# Designing a minibinder against the copper chaperone PCu(A)C

The target is PCu(A)C from the Rhizobium/Agrobacterium group, possibly a single domain of it: MKTFTKLAFLGLFAATGIAFSGAAADEAPVKFGNLEITSAFTKAMLPGQPVGGGYLTVKNNGPADDMLVSVASPAAGTVELHEMAMQGEVMRMRKLDTGIAIPAGKTVELTPGGLHLMFMKVKEPFKQGDKVPVTLTFEKAGKMDITLPVEAAGPGGHAHK

The starting design is an 80-residue minibinder: SLEELFDLGTLIDYAARELIREQMTEEERKREENAEVTMVVKRDGDRFTVYVKMGDKTYKFKVKALGDGKFTIELVSVKN

Here is the predicted structure of the unmutated complex.
Amino acid sequence: MKTFTKLAFLGLFAATGIAFSGAAADEAPVKFGNLEITSAFTKAMLPGQPVGGGYLTVKNNGPADDMLVSVASPAAGTVELHEMAMQGEVMRMRKLDTGIAIPAGKTVELTPGGLHLMFMKVKEPFKQGDKVPVTLTFEKAGKMDITLPVEAAGPGGHAHK
Amino acid sequence: SLEELFDLGTLIDYAARELIREQMTEEERKREENAEVTMVVKRDGDRFTVYVKMGDKTYKFKVKALGDGKFTIELVSVKN
């Protein structure tokens, strides 16, 4: 029992606990029923910045459509679902009040410049190396808790080759 | 960069919506709590023209970027 407990902790430590292992850990899938969450992150914020973005990828391996209907976090007053797009030199953004559809067999990406979470009235600016807890509510799968590692501000915070 | 523009866009969206809420009565805030909100940002250098549609109104803002995620924002008109 002690050996397995220590090995399980070391395995978690090796996968998640090394100084830079946070980046490797944010690429591992988090399974929740028929859903898989990958590439979850947020970005470091400037002091006094009251809003931040959140990003993740959801794969629906199940036979039924689902929907991300709401998100909550103790780190913010509210979390909204947003969509952003560029059309030439024009940036368009809208608040999604019904949620984000996750069709059966599909992968939906929440990314900078696309669908994303928007943390409103953030209590403490996110700092690189921190983790932001969120609760995702899916219409069919239910509620799941995840954390978003806080990556560097600016371009390519979560970037990979 | 495009990602820096997106980050600035989220800050502008938040500031614009707070200014709009300041223009509202409490009854209007309750009615518009779940309204669809869209924002369009047109950039010209360090200046931005921003349109926010909320409910049946369109709010026009002028924004000037100051660097380091800072900007000025001014509500210039409201149209039905």

The site is rich in methionine. The binder's first strand pairs with the target strand carrying Met91, Met93 and Lys95. Its first helix lies across a neighbouring surface that includes target Pro50, Val51, Met84, Met118 and Met120, with target Lys43, Glu80 and Lys121 offering charges.

All structures and binding outcomes here are computed, and none has been measured. Each trial makes substitutions in the incumbent, the best binder so far, and they are carried forward only where stated.

## Trial 1

What happens with p.Glu18Arg in the first helix and p.Ala35Leu in the loop before the first strand?

Prediction: The modelled interaction gets much weaker. Glu18 lies at the edge of contact with target Lys121, whereas arginine finds no steady partner, and binder Tyr14 also loses that lysine. Leu35 still grazes target Lys95 but no longer Asp97. Repulsion between Arg18 and the lysine is plausible, though either substitution could be responsible.

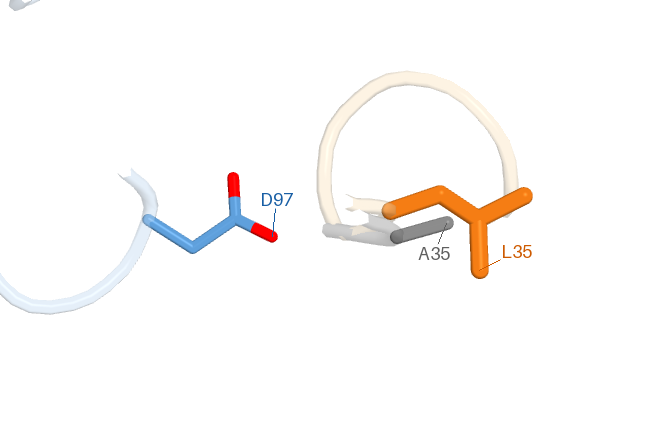
The p.Ala35Leu substitution near target Asp97, with the old side chain gray, the new one orange and target residues blue. Dashes in these pictures mark polar contacts in a single prediction; a bond that most other predictions lack is treated as absent in the text.

## Trial 2

How does p.Tyr14Asp, in the first helix, affect the complex?

Prediction: A much weaker modelled interaction results. Tyrosine rests against target Pro50, Val51, Met120 and Lys121, while aspartate reaches only Pro50 and Val51. Binder Glu3 also loses target Pro155. A short, charged side chain probably cannot replace the ring on this largely nonpolar patch.

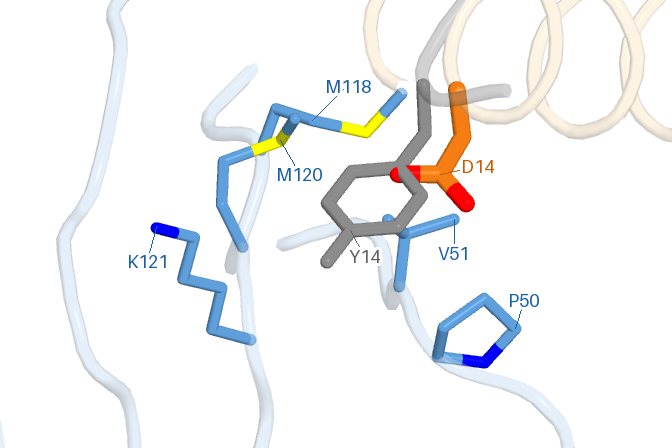
The p.Tyr14Asp substitution among target Pro50, Val51, Met118, Met120 and Lys121.

## Trial 3

What follows from the neighbouring helix substitutions p.Arg17His and p.Glu18Ala?

Prediction: The modelled interaction weakens greatly. In the incumbent, Arg17 forms a salt bridge with target Glu80, despite the like charge of target Lys95 nearby, and Glu18 brushes target Lys121. Removing both charges may cost the helix an anchor, but the variant cannot be placed reliably, so its contacts are unknown.

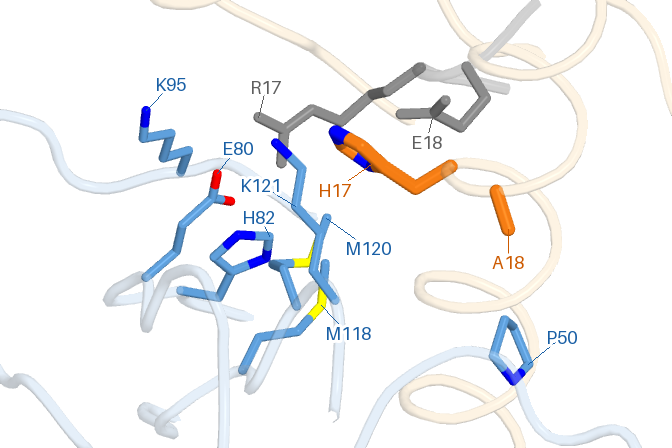
The p.Arg17His and p.Glu18Ala substitutions with target Glu80, His82, Lys95 and Lys121.

## Trial 4

What do p.Glu3Met and p.Leu11Ile do in the first helix?

Prediction: They make the modelled interaction much weaker. Glu3 has a salt bridge with target Lys43 and lies against Pro155, but methionine only skims them. At position 11, isoleucine keeps target Gln49 and trades Val51 for Pro50. Binder Tyr14 again loses target Lys121. The missing charge pair and the altered helix packing could both contribute.

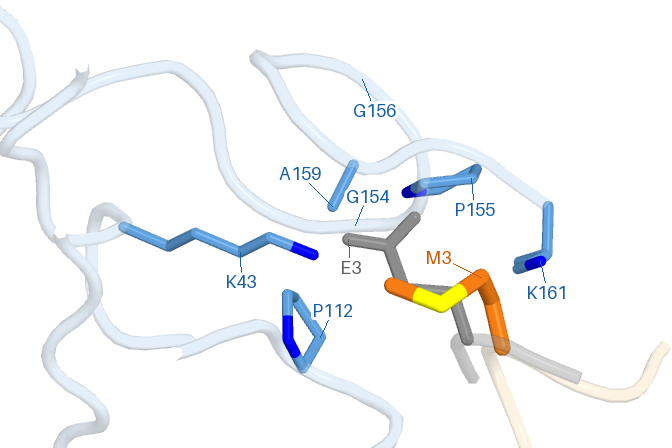
The p.Glu3Met substitution near target Lys43, Pro112 and Pro155.

## Trial 5

How does the binder fare with p.Arg17Met in the first helix and p.Val41Ala in the first strand?

Prediction: The modelled interaction gets weaker. Met17 has no lasting contact to replace the salt bridge with target Glu80. Ala41 keeps the backbone hydrogen bond to target Met91 but loses valine's side-chain packing there, while binder Arg43 gains a backbone bond to target Glu89. Strand pairing survives, which casts suspicion on the lost salt bridge without proving the case.

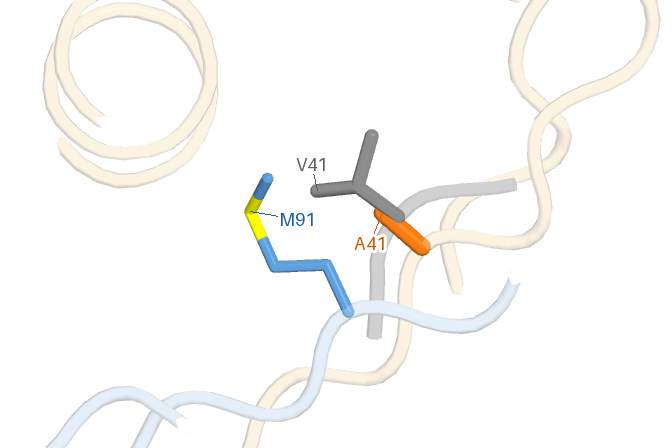
The p.Val41Ala substitution beside target Met91.

## Trial 6

What comes of p.Glu3Gln and p.Glu18Lys, both in the first helix?

Prediction: Here the modelled interaction is much weaker. Gln3 lies against target Pro112 and Pro155 but lacks glutamate's salt bridge with Lys43. Lys18 loses the light contact with target Lys121, and binder Tyr14 loses its contact there too. Both substitutions remove an acid near a target lysine, so less favorable electrostatics is a reasonable inference.

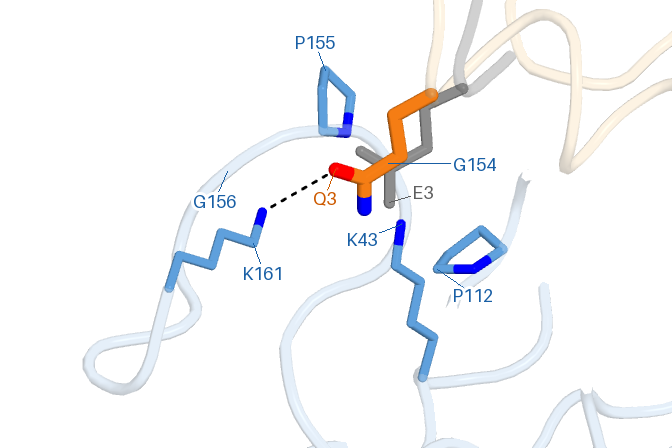
The p.Glu3Gln substitution near target Lys43, Pro112 and Pro155.

## Trial 7

What is the effect of p.Thr10Val in the first helix with p.Met39Tyr in the first strand?

Prediction: The modelled interaction becomes far weaker. In the incumbent, Thr10 touches target Met118, and Met39 meets target Met93 through both backbone and side chain. Valine removes a hydroxyl, while tyrosine replaces a flexible chain with a bulky ring. No dependable binding arrangement emerges, leaving the cause unresolved.

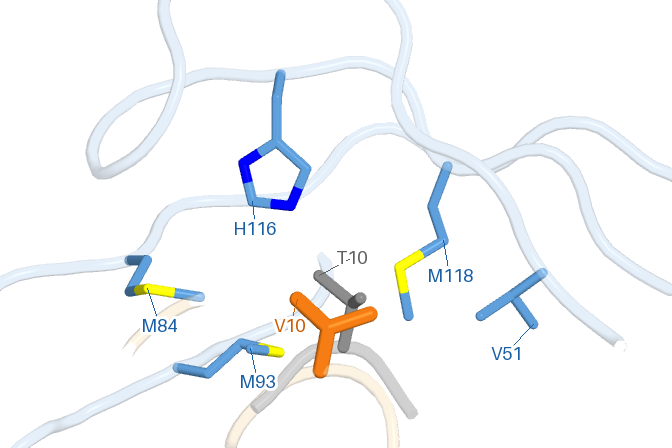
The p.Thr10Val substitution among target Val51, Met84, Met93, His116 and Met118.

## Trial 8

What happens with p.Gly9Ile in the first helix and p.Val40Ile in the first strand?

Prediction: The modelled interaction gets stronger, and this variant becomes the incumbent. Gly9 only grazes target Met91 and Met93, whereas isoleucine nestles against Met84 and Met91. Ile40 keeps valine's contact with target Arg92. Binder Glu36 gains a salt bridge with target Arg94, and binder Ala35 a backbone hydrogen bond to target Lys95.

Filling space beside the methionines is an attractive explanation, and isoleucine also suits a helix better than glycine does. However, neither substitution is tested alone.

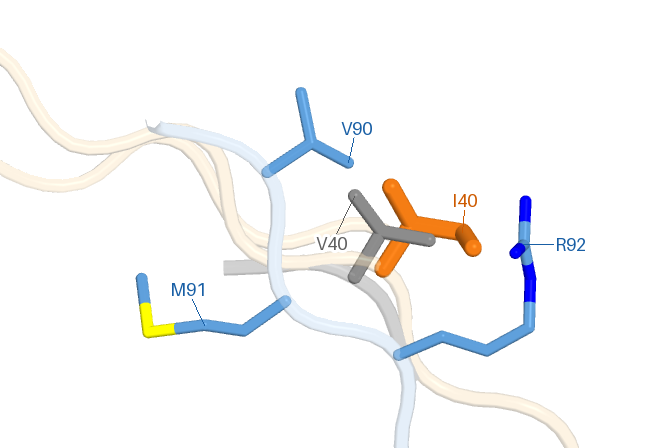
The p.Val40Ile substitution beside target Val90, Met91 and Arg92.

## Trial 9

What does the strand substitution p.Val41Ala do by itself in this background?

Prediction: It strengthens the modelled interaction and is carried forward. In the incumbent, Val41 now holds target Met91 only through its backbone, and alanine preserves that bond. Elsewhere, binder Glu18 gains a salt bridge with target Lys121, and binder Lys42 and Arg43 settle against target Val90 and Glu89, respectively.

A smaller side chain may let the partners seat more closely. This points further toward p.Arg17Met as the liability in trial 5, although the backgrounds differ.

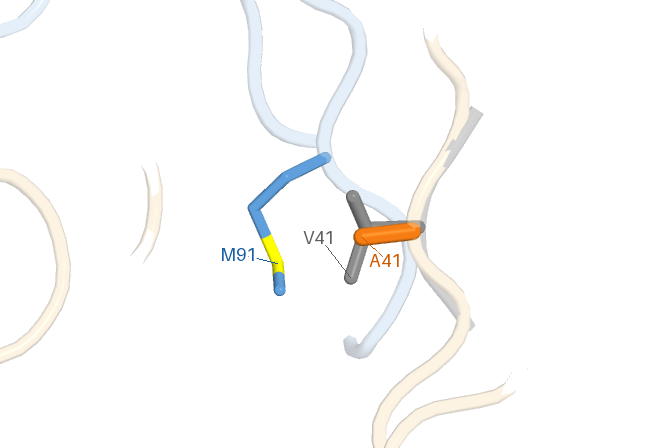
The p.Val41Ala substitution next to target Met91.

## Trial 10

What follows from reversing a charge in the first strand with p.Arg43Glu?

Prediction: The modelled interaction gets much weaker. Arg43 engages target Glu89 through a salt bridge, packing and a backbone hydrogen bond. Glutamate keeps no steady contact, and binder Lys42 loses target Val90. Facing one acid with another probably pushes this end of the strand away.

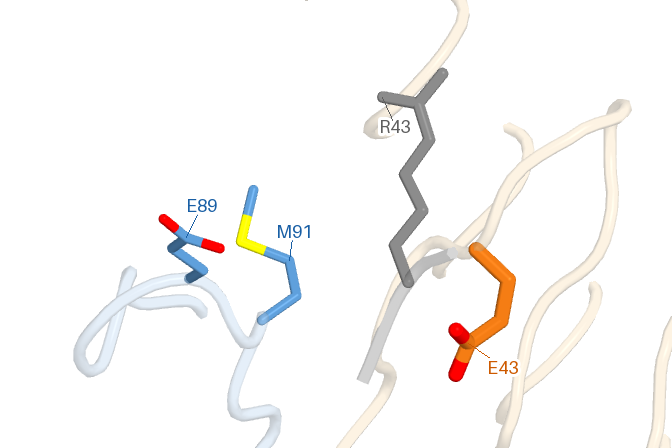
The p.Arg43Glu substitution near target Glu89 and Met91.

## Trial 11

How do p.Glu32Asp in the second helix and p.Arg43His in the first strand compare with the incumbent?

Prediction: They give a weaker modelled interaction. His43 keeps the backbone bond and packing with target Glu89, but an ordinary hydrogen bond replaces the salt bridge. Asp32 loses Glu32's backbone hydrogen bond to target Lys95, as does binder Ala35. The milder decline than in trial 10 fits a mostly neutral histidine avoiding repulsion, though position 32 clouds the comparison.

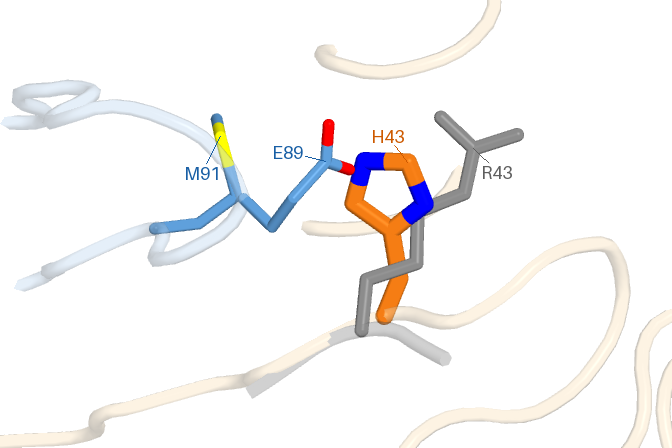
The p.Arg43His substitution near target Glu89 and Met91.

## Trial 12

What do the adjacent strand substitutions p.Met39Ile and p.Ile40Gln bring?

Prediction: The modelled interaction is far weaker. Ile39 retains methionine's backbone bond and packing with target Met93, and Gln40 lies against target Arg92, which Ile40 only brushes in the incumbent. These local contacts do not explain the decline. Farther away, binder Leu2 loses target Met86 and binder Thr10 loses target Val51, suggesting that the helix sits less well.

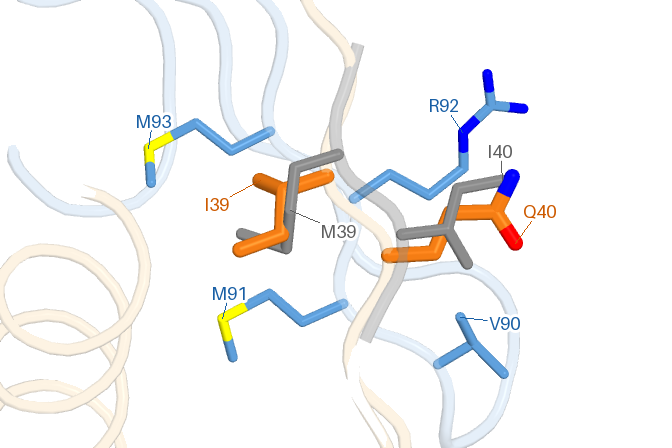
The p.Met39Ile and p.Ile40Gln substitutions along target Val90, Met91, Arg92 and Met93.

## Trial 13

What happens when p.Arg17Phe in the first helix accompanies p.Thr38Val in the first strand?

Prediction: The modelled interaction weakens sharply. Phe17 cannot form arginine's salt bridge with target Glu80 and finds no stable partner. Val38 touches target Arg92 as threonine does. The binder shifts, and its Glu18 loses the salt bridge with target Lys121. This again suggests that Arg17 helps position the helix, although it is never changed alone.

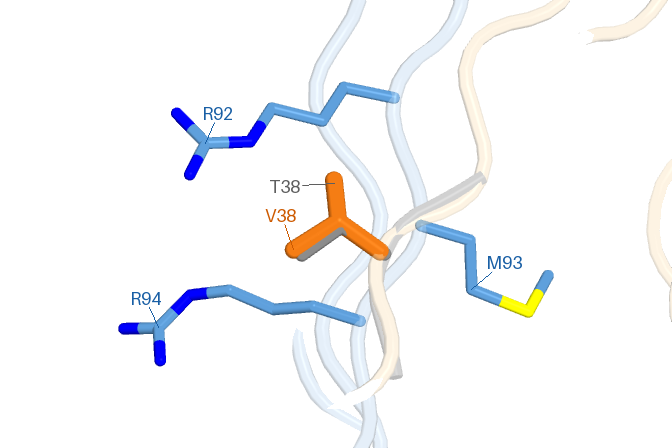
The p.Thr38Val substitution beside target Arg92, Met93 and Arg94, with the old binder superimposed on the new pose.

## Trial 14

What results from p.Glu3Gln in the first helix with p.Ala41Phe in the first strand?

Prediction: The modelled interaction gets much weaker. Glu3 now makes only glancing contacts around target Pro155, as does glutamine. Phe41 keeps the backbone bond to target Met91 and adds side-chain packing, yet the salt bridge from binder Glu18 to target Lys121 disappears. The ring may hinder close seating, in keeping with trial 9, but the lost charge at position 3 could also matter.

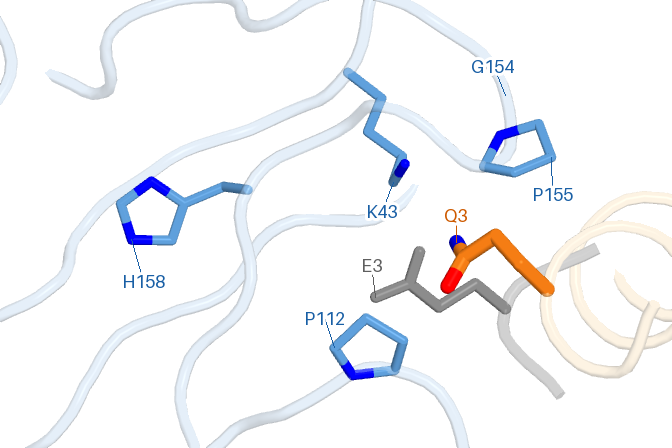
The p.Glu3Gln substitution near target Lys43, Pro112, Gly154, Pro155 and His158.

## Trial 15

How does the first helix respond to p.Asp7Lys and p.Asp13Ile?

Prediction: Together they leave the modelled interaction much weaker. Asp7 lightly touches target Lys43, while lysine instead skims target Leu46, Gln49 and Ala153. Ile13 firms up aspartate's slight contact with target Met93, but binder Glu18 loses its salt bridge with target Lys121. Removing acids and adding a lysine may be unfavorable beside the target's own lysines.

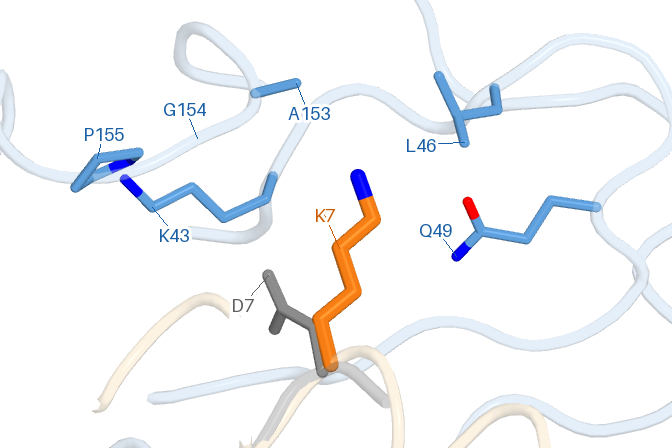
The p.Asp7Lys substitution near target Lys43, Leu46, Gln49 and Ala153.

## Trial 16

What do p.Met39Gln and p.Ala41Gly do within the first strand?

Prediction: A far weaker modelled interaction follows. The backbone bonds from these positions to target Met93 and Met91 vanish, and the binder shifts. Gln39 now meets target Val90, while Gly41 only grazes target Glu89. Glycine's flexibility and the loss of a nonpolar partner for target Met93 could each disrupt the pairing.

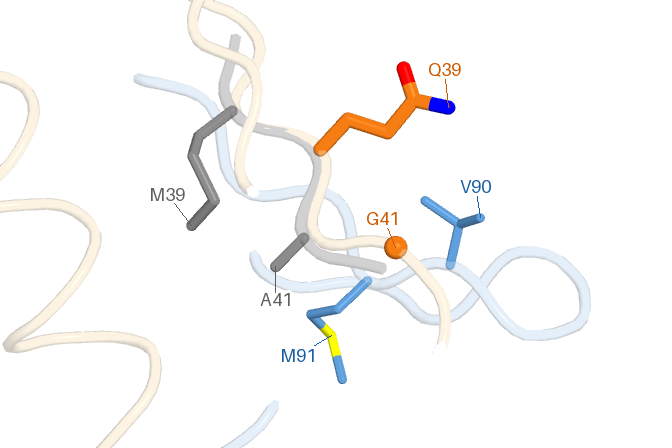
The p.Met39Gln and p.Ala41Gly substitutions near target Val90 and Met91, with the old binder superimposed on the new pose.

## Trial 17

What does adding a hydroxyl through p.Phe6Tyr do in the first helix?

Prediction: The modelled interaction is essentially unchanged, and the incumbent stays. Both rings rest against target Met84, Pro112 and Gly113. The shared aromatic surface appears to do the work, with the hydroxyl tolerated.

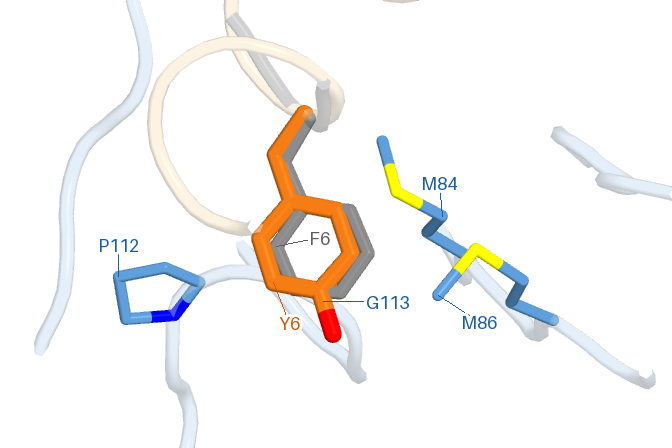
The p.Phe6Tyr substitution among target Met84, Met86, Pro112 and Gly113.

## Trial 18

What happens when the helix substitution p.Phe6Tyr is joined by p.Ala35Gly in the loop?

Prediction: The modelled interaction stays about the same, so neither is kept. Tyr6 preserves phenylalanine's contacts, although binder Lys42 loses target Val90. Gly35 retains the hydrogen bond to target Lys95, which uses the backbone and so presumably does not need alanine's methyl group.

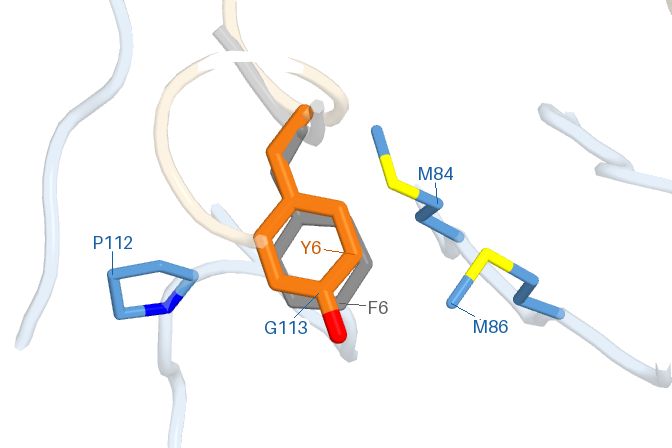
The p.Phe6Tyr substitution beside target Met84, Met86, Pro112 and Gly113.

## The final design

The best design comes from trial 9 and carries p.Gly9Ile, p.Val40Ile and p.Val41Ala. Its modelled interaction is much stronger than the starting design's, and its interface is predicted with confidence.

Its sequence is: SLEELFDLITLIDYAARELIREQMTEEERKREENAEVTMIAKRDGDRFTVYVKMGDKTYKFKVKALGDGKFTIELVSVKN

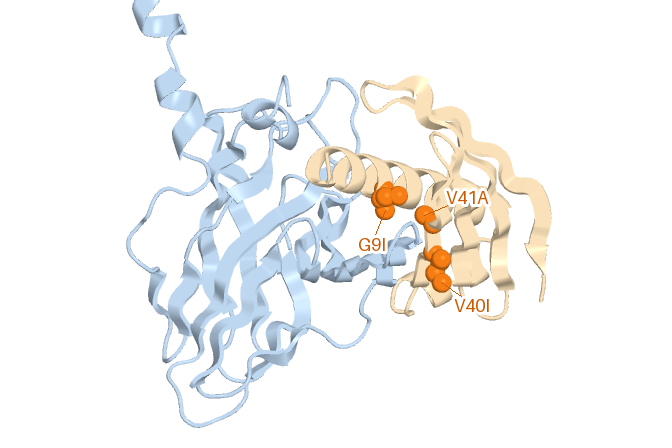
The final complex, with the target pale blue, the binder pale orange and side chains that differ from the start shown as orange spheres.

## What this target wants

The predictions favor a binder strand whose positions 37, 39, 41 and 43 pair through the backbone with target Lys95, Met93, Met91 and Glu89. Within it, they favor alanine over valine at 41 and arginine at 43. Methionine is the best-supported choice at 39, though every replacement comes with another substitution.

On the binder's first helix, the predictions favor a nonpolar face over the target's methionines and prolines, with phenylalanine or tyrosine at 6, tyrosine at 14, and isoleucine at 9, introduced together with isoleucine at 40. Paired substitutions also support keeping binder Arg17 opposite target Glu80, binder Glu18 opposite target Lys121, and the acids near the start of the helix.

The clearest things to avoid, according to the predictions, are aspartate at 14 and glutamate at 43. Less certain liabilities are positive charges facing the target's lysines, and either a bulky ring or glycine at 41.